A minibinder against a putative pterin-4-alpha-carbinolamine dehydratase

The starting design is a 71-residue minibinder that lays its first strand alongside a strand of the target, a putative pterin-4-alpha-carbinolamine dehydratase, and rests against a neighboring target helix. All structures here are computed models, and the binding outcomes are predicted from them, not measured.

Target sequence: MATRLTDTEIQAQLSQFPEWSKVDNKIQRRFKFKNFIEAIDFVNKLVEPAEAADHHPDIEISYNKVTVNLTTHDAGGLTQKDFDLAGTFDQL

Starting binder sequence: MTALKIIVEAYKEFMEENGGSPDDDFTFTIWSKDGSWYATAKASGKKGKKKKKAKKLKKLFKKLLKKAKKK

Modelled complex:
Amino acid sequence: MATRLTDTEIQAQLSQFPEWSKVDNKIQRRFKFKNFIEAIDFVNKLVEPAEAADHHPDIEISYNKVTVNLTTHDAGGLTQKDFDLAGTFDQL
Amino acid sequence: MTALKIIVEAYKEFMEENGGSPDDDFTFTIWSKDGSWYATAKASGKKGKKKKKAKKLKKLFKKLLKKAKKK
């Protein structure tokens, strides 16, 4: 059971994730790469952690830019799962 | 692996359904639902500057399809 974070808890988490922004009920980061090949390679790398966490991002690829959105649909907002996975994605 | 395959499938479906040009610039949206990964492709509306990117993307797909051939 995923516990929805409060706004105060979200802001505390965001202070630890300076590259991520809150947009509506999601957190979002835009990754920029040298080219499309590198962007695709990054998206490929996201798959294993997402499957392992049983928690999956929404992804948009525009040439060399990859936008990753995380939210917990079951909770109708953000949970600790979103931030844990964000931390994993930052280290890829 | 699987994300790459889904992206290639979305590109193919877009081309089959919409009759788009392989020279179009593409944006891909990828998501997961019920244990599966999905993708959709969308062509950019800008022509001239986008043709060069579309050719590179087409060649890249052929190369990546070879790498993703392993099941």

Binder F28 and I30 pair the strands through backbone hydrogen bonds to target I61 and I59. Binder L4, F28, L57, L60, F61 and L64 cover a hydrophobic patch formed by target F36, I37 and I40, while binder W37 hydrogen-bonds to target E51. All changes below are in the binder.

The first mutant makes two changes in the pairing strand, I30N and S32Q, where I30 lies against target I59 and I61, and S32 against target H56. Should they be adopted, the target is predicted to be held far more weakly. No reliable complex emerges, possibly because a polar asparagine suits the two isoleucines poorly.

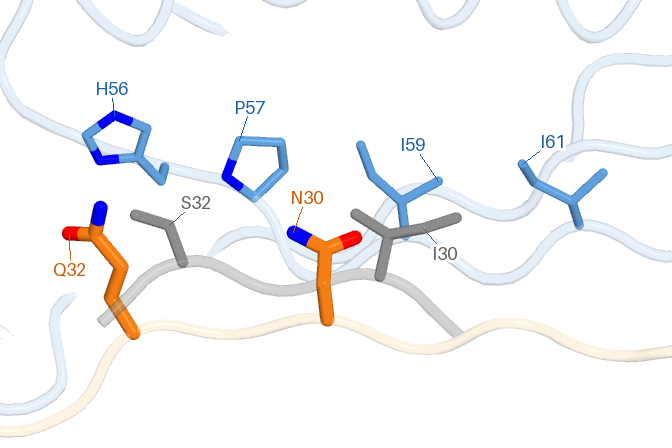
I30N and S32Q near target H56, P57, I59 and I61, with old side chains in gray, new ones in orange and target residues in blue. Only one of the repeated predictions is pictured each time, with dashes for its possible hydrogen bonds; the discussion ignores those that don't recur across predictions.

F28M and I30L alter both strand-pairing residues, whose side chains meet target F36, I59 and I61. Against the starting design, the predicted advantage goes to the mutant, and both changes are kept. M28 and L30 retain the backbone bonds and contact target I61 and I59. The binder shifts, bringing L4, V8 and Y11 of its first helix onto target V47, I40 and F36, and this added hydrophobic contact may explain the gain.

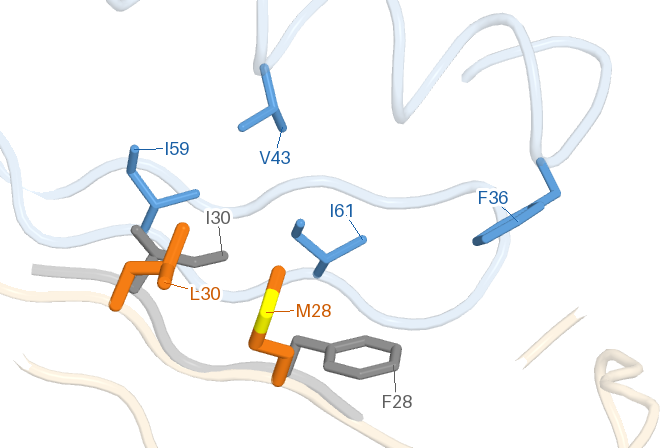
F28M and I30L with target F36, V43, I59 and I61.

F26W and W31H replace strand residues that only graze the target, F26 at target I61 and W31 at target P57 and D58. Once they are in the sequence, affinity is expected to be lower, so they are dropped. H31 contacts target D58, but W26 stays peripheral, and binder D25 loses its hydrogen bonds to target S62 and Y63, a plausible cost.

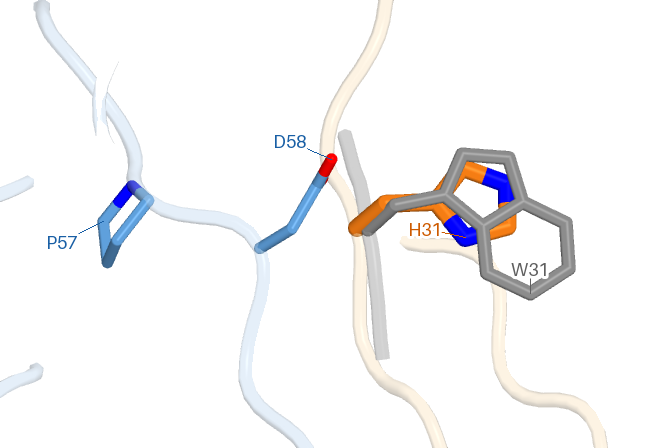
W31H beside target P57 and D58.

The next mutant combines L4A, T27I and T29R. L4 touches target V47, T27 rests on target E60, and T29 brushes target I59 and E60. The predicted affinity exceeds that of the best design so far, and all three carry forward. A4 still meets target V47, I27 adds target S62, and salt bridges form from R29 to target D58 and from binder K5 to target E48. Better charge pairing with these acidic residues probably contributes.

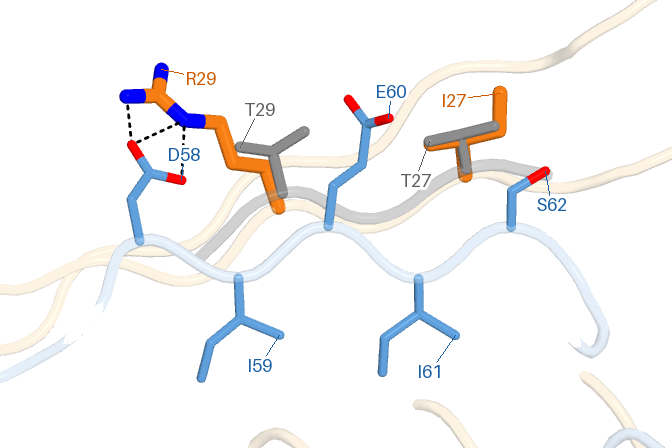
T27I and T29R along target D58 through S62.

K12A removes a first-helix side chain lying on target I40, W31Y changes the ring now against target D58, and L65R alters a second-helix position with no steady contact. Together they are predicted to make binding worse and are not kept. A12 touches target F36 and I40, Y31 stays on target D58, and R65 finds no partner. Binder I27 loses target S62, but the contacts offer no clear explanation.

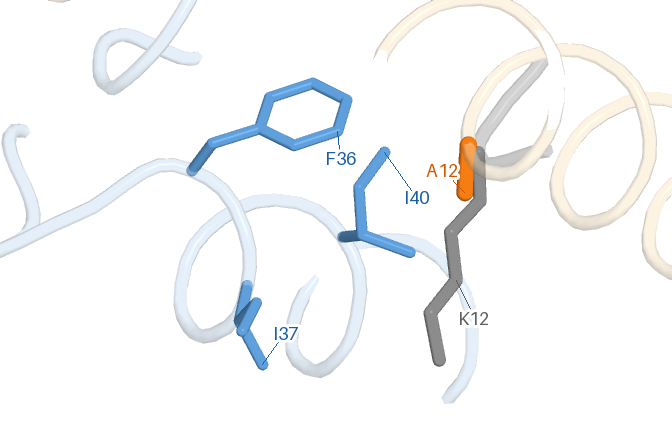
K12A near target F36, I37 and I40.

A4F, M15F and D25E affect A4 on target V47, M15 on target F36, and the loop residue D25, which hydrogen-bonds to target S62 and the Y63 backbone. They seem to diminish predicted affinity greatly and are discarded. The model cannot place this binder with confidence. Crowding by the new rings on the first helix is one possibility.

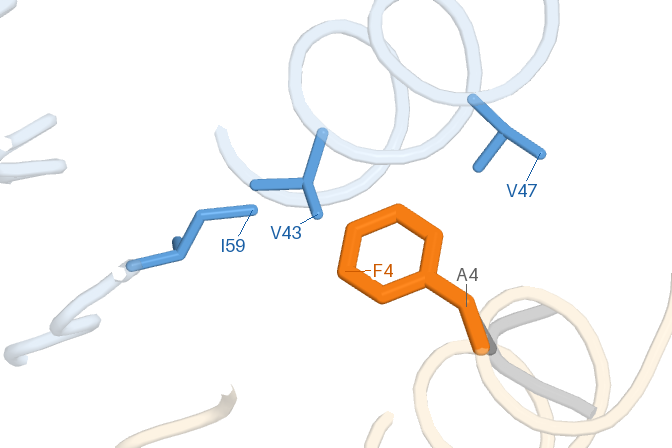
A4F with target V43, V47 and I59.

K5R, E9D and P22A change the salt bridge from K5 to target E48, the hydrogen bond from E9 to target N44, and the contact of loop residue P22 with target Y63. Should they be adopted, a much weaker hold is expected, so the design stays as it is. A22 still reaches target Y63, but R5 loses the bridge and D9 has no steady partner. Both keep their charge, which suggests that side-chain length and shape matter here.

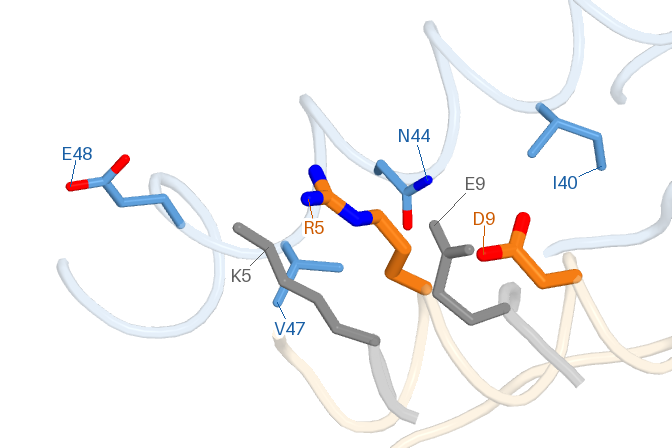
K5R and E9D with target I40, N44, V47 and E48.

D25T, W31Y and S32A replace residues that contact target S62 and Y63, D58, and H56, respectively. Compared with the best design so far, the mutant has the advantage in predicted binding and takes its place. The new residues keep the same neighbors, although T25 lacks the aspartate's hydrogen bonds, and binder M15 now reaches target Y63. Closer packing around that tyrosine may outweigh the lost bonds.

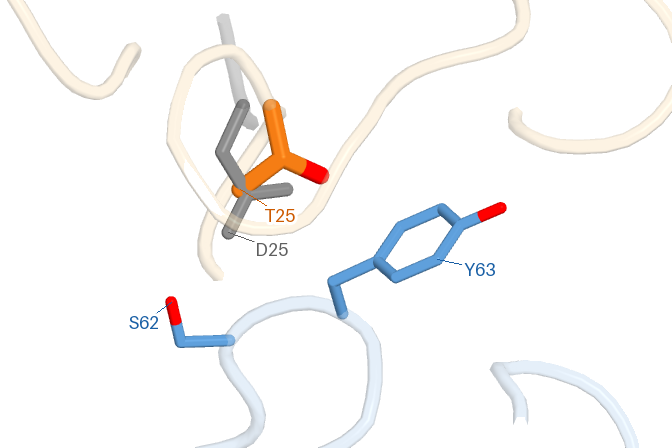
D25T beside target S62 and Y63.

M28Y and L30A return to the paired strand, where M28 sits on target I61 and L30 on target I59. With both in the sequence, computed affinity is far lower, and neither is kept. No dependable binding arrangement is found. Alanine may leave a gap over the isoleucines, and tyrosine may fit less well than flexible methionine.

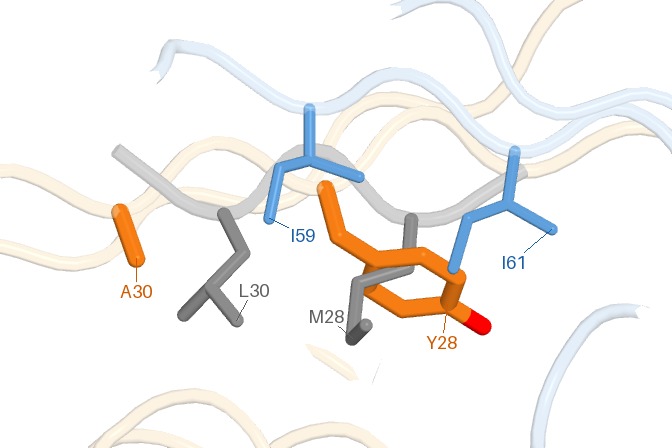
M28Y and L30A with target I59 and I61.

In K5Q, G20I and W37E, the original K5 bridges to target E48, G20 skims target Y63, and W37 meets target E51 and H56. The mutant's predicted affinity trails that of the best design so far by a wide margin, and it is set aside. Its placement is uncertain, but glutamine cannot form a salt bridge, and E37 might be repelled by target E51.

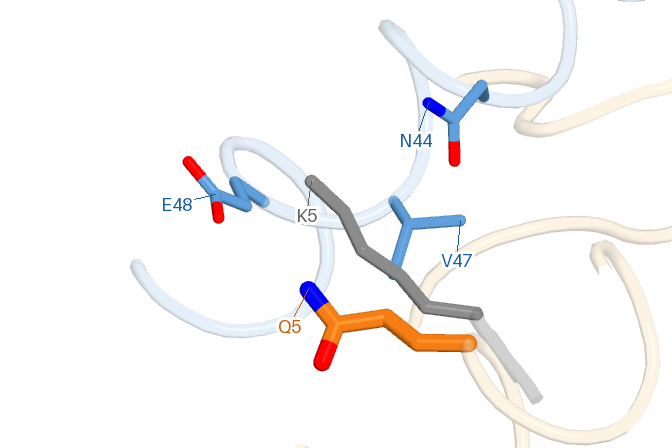
K5Q, with the mutant laid onto the earlier design's pose, near target N44, V47 and E48.

A4K, Y11V and S21F involve A4 on target V47, Y11 across target F36, I40 and I61, and S21 at the edge of target Y63. They make modeled binding much worse and are dropped. The binder shifts, K4 takes over target E48 from K5, and F21 meets target F36. V11 makes no steady contact, probably being too short to span the target's helix and strand as tyrosine does.

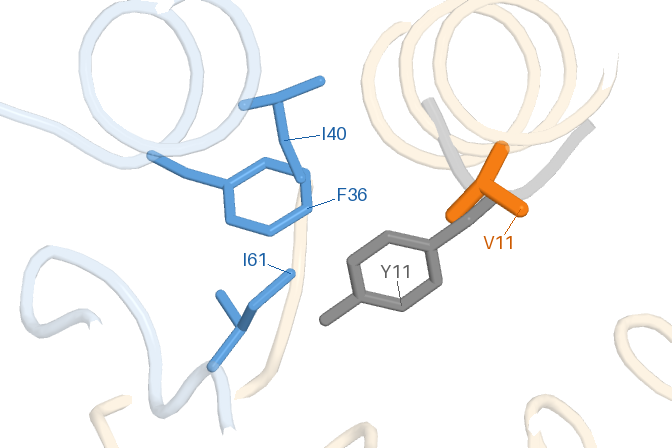
Y11V with target F36, I40 and I61.

M15W and G20F put aromatic rings in place of M15, which contacts target F36 and Y63, and G20, which lies near that tyrosine. The pair appears to reduce predicted affinity sharply and is not retained. W15 keeps only target F36, F20 finds no partner, and binder Y11 loses target I61 while T25 loses target S62 and Y63. The extra bulk may push this end of the binder off the target strand.

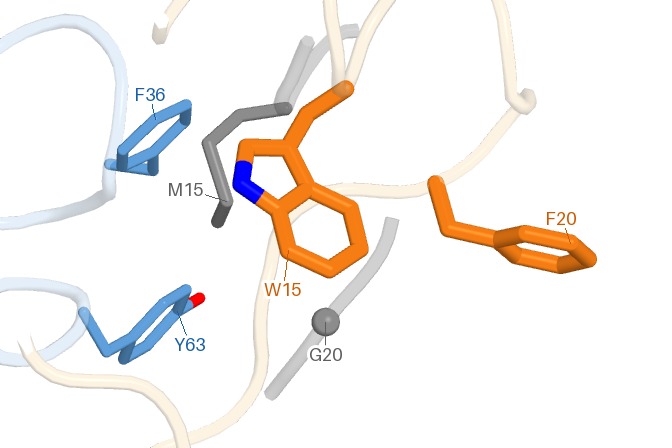
M15W and G20F near target F36 and Y63.

A4N, P22A and R29K alter the contacts with target V47, Y63 and D58, respectively. If they are adopted, the target is predicted to be held far more weakly, so they are left out. In a shifted complex, N4 hydrogen-bonds to target N44, A22 disengages, and K29 bridges to target E60 instead of D58. Binder K5 also loses target V47 and E48, and the new polar contacts apparently fail to compensate.

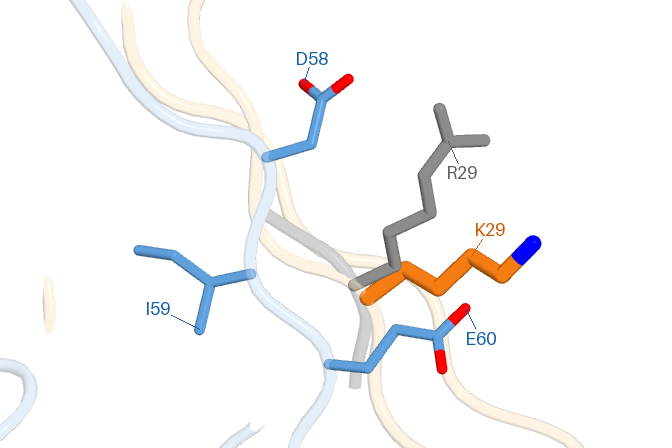
R29K with target D58, I59 and E60.

V8I enlarges a helix residue lying on target I40 and N44, and K42R changes a second-strand residue that scarcely reaches target E60. Against the best design so far, predicted binding favors the mutant, and both changes carry forward. I8 adds target V43, and R42 forms a salt bridge with target E60. Fuller hydrophobic packing, the new charge pair, or both could be responsible.

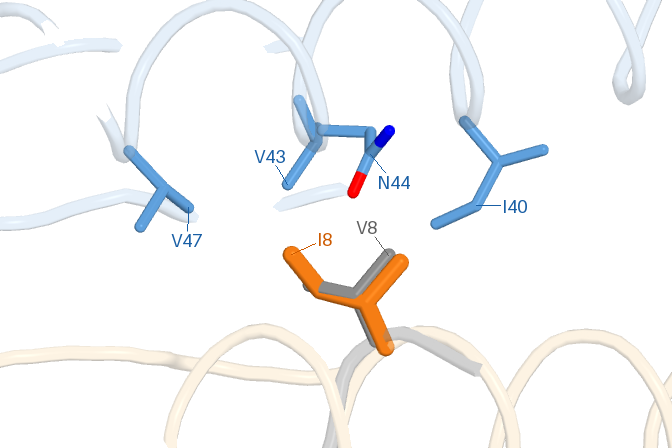
V8I with target I40, V43, N44 and V47.

Among I7L, K12A and K71Q, only K12 starts with a steady contact, on target I40. With these in the sequence, expected affinity is about unchanged, and they are not adopted. A12 just brushes target F36 and I40, while L7 and Q71 remain unengaged, suggesting that the K12 contact contributes little.

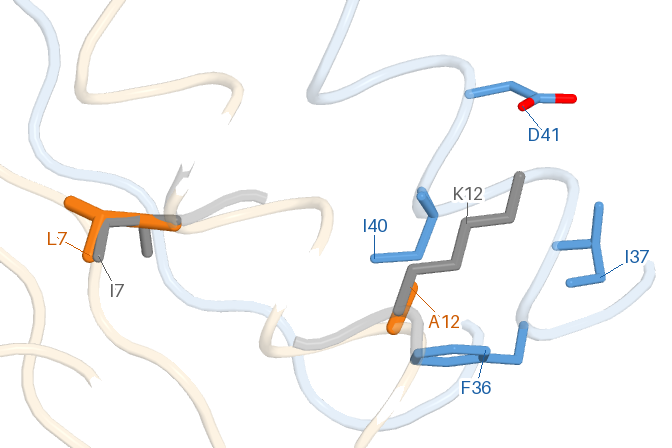
K12A and I7L with target F36, I37, I40 and D41.

S21T changes a loop serine that grazes target Y63, and K71Q changes the terminal residue, which has no steady contact. The computed affinity falls far behind that of the best design so far, which stands. T21 still grazes the tyrosine, but binder M15 loses contact with it. A branched side chain might disturb the loop, though the contacts do not explain so large a drop.

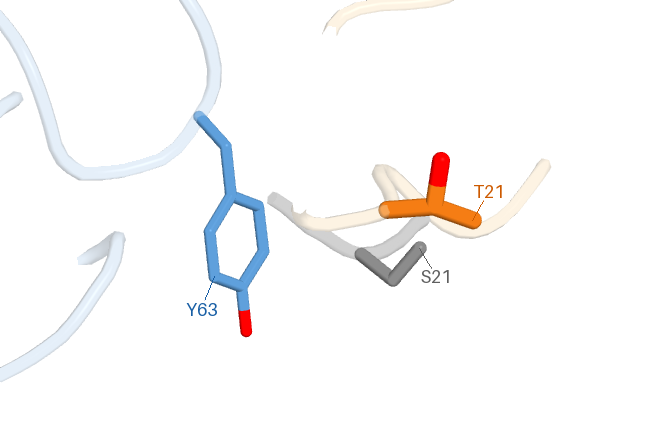
S21T beside target Y63.

K12A and K46G remove the lysine on target I40 and a loop lysine with no steady partner. The mutant is predicted to bind about as well as before and is not carried forward. A12 only skims target F36 and I40, and G46 remains unengaged, so both lysines seem dispensable.

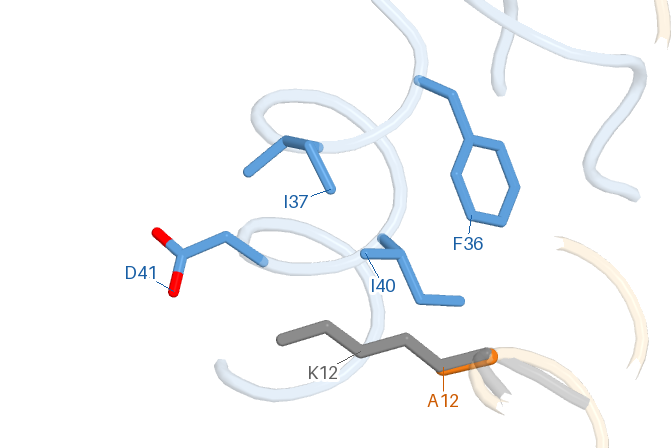
K12A with target F36, I37, I40 and D41.

K12F and T25N replace K12 on target I40 and T25 on target S62 and Y63. They seem to diminish modeled affinity greatly and are discarded. F12 contacts target F36 instead, N25 has no steady contact, and binder M15 and K5 lose target Y63 and N44, respectively. Looser packing around the tyrosine is again a possible cause.

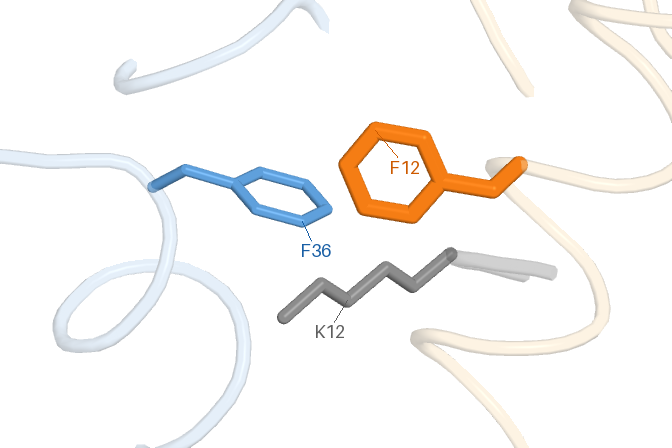
K12F near target F36, with the old binder laid onto the new pose.

The best design overall carries L4A, V8I, D25T, T27I, F28M, T29R, I30L, W31Y, S32A and K42R. It is predicted to bind far better than the starting design, and its interface is modeled with confidence.

Final binder sequence: MTAAKIIIEAYKEFMEENGGSPDDTFIMRLYAKDGSWYATARASGKKGKKKKKAKKLKKLFKKLLKKAKKK

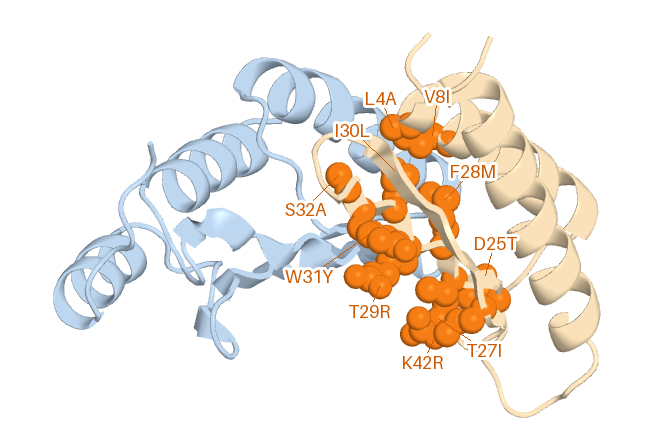
The final complex, with the target in pale blue, the binder in pale orange and side chains that differ from the start as orange spheres.

Because every mutant combines changes, preferences at single positions are inferences. The predictions favor a binder strand paired with target I59 and I61, carrying medium-sized hydrophobic side chains such as M28 and L30. Beside it, they favor a helix that covers target F36, I40, V43 and V47 with a small A4, a branched I8, an aromatic Y11 and a flexible M15. Positive binder residues K5, R29 and R42 match target E48, D58 and E60. Binder M15, P22 and T25 gather around target Y63 at one end, and binder W37 meets target E51 and H56 at the other.

The predictions disfavor designs with a polar or very small residue at binder position 30, an aromatic or polar one at 4, a short one at 11, or added bulk at 15, 20 and 21. They also caution against assuming that a swap preserving charge is harmless, since the favored salt bridges appear to depend on reach and geometry as well.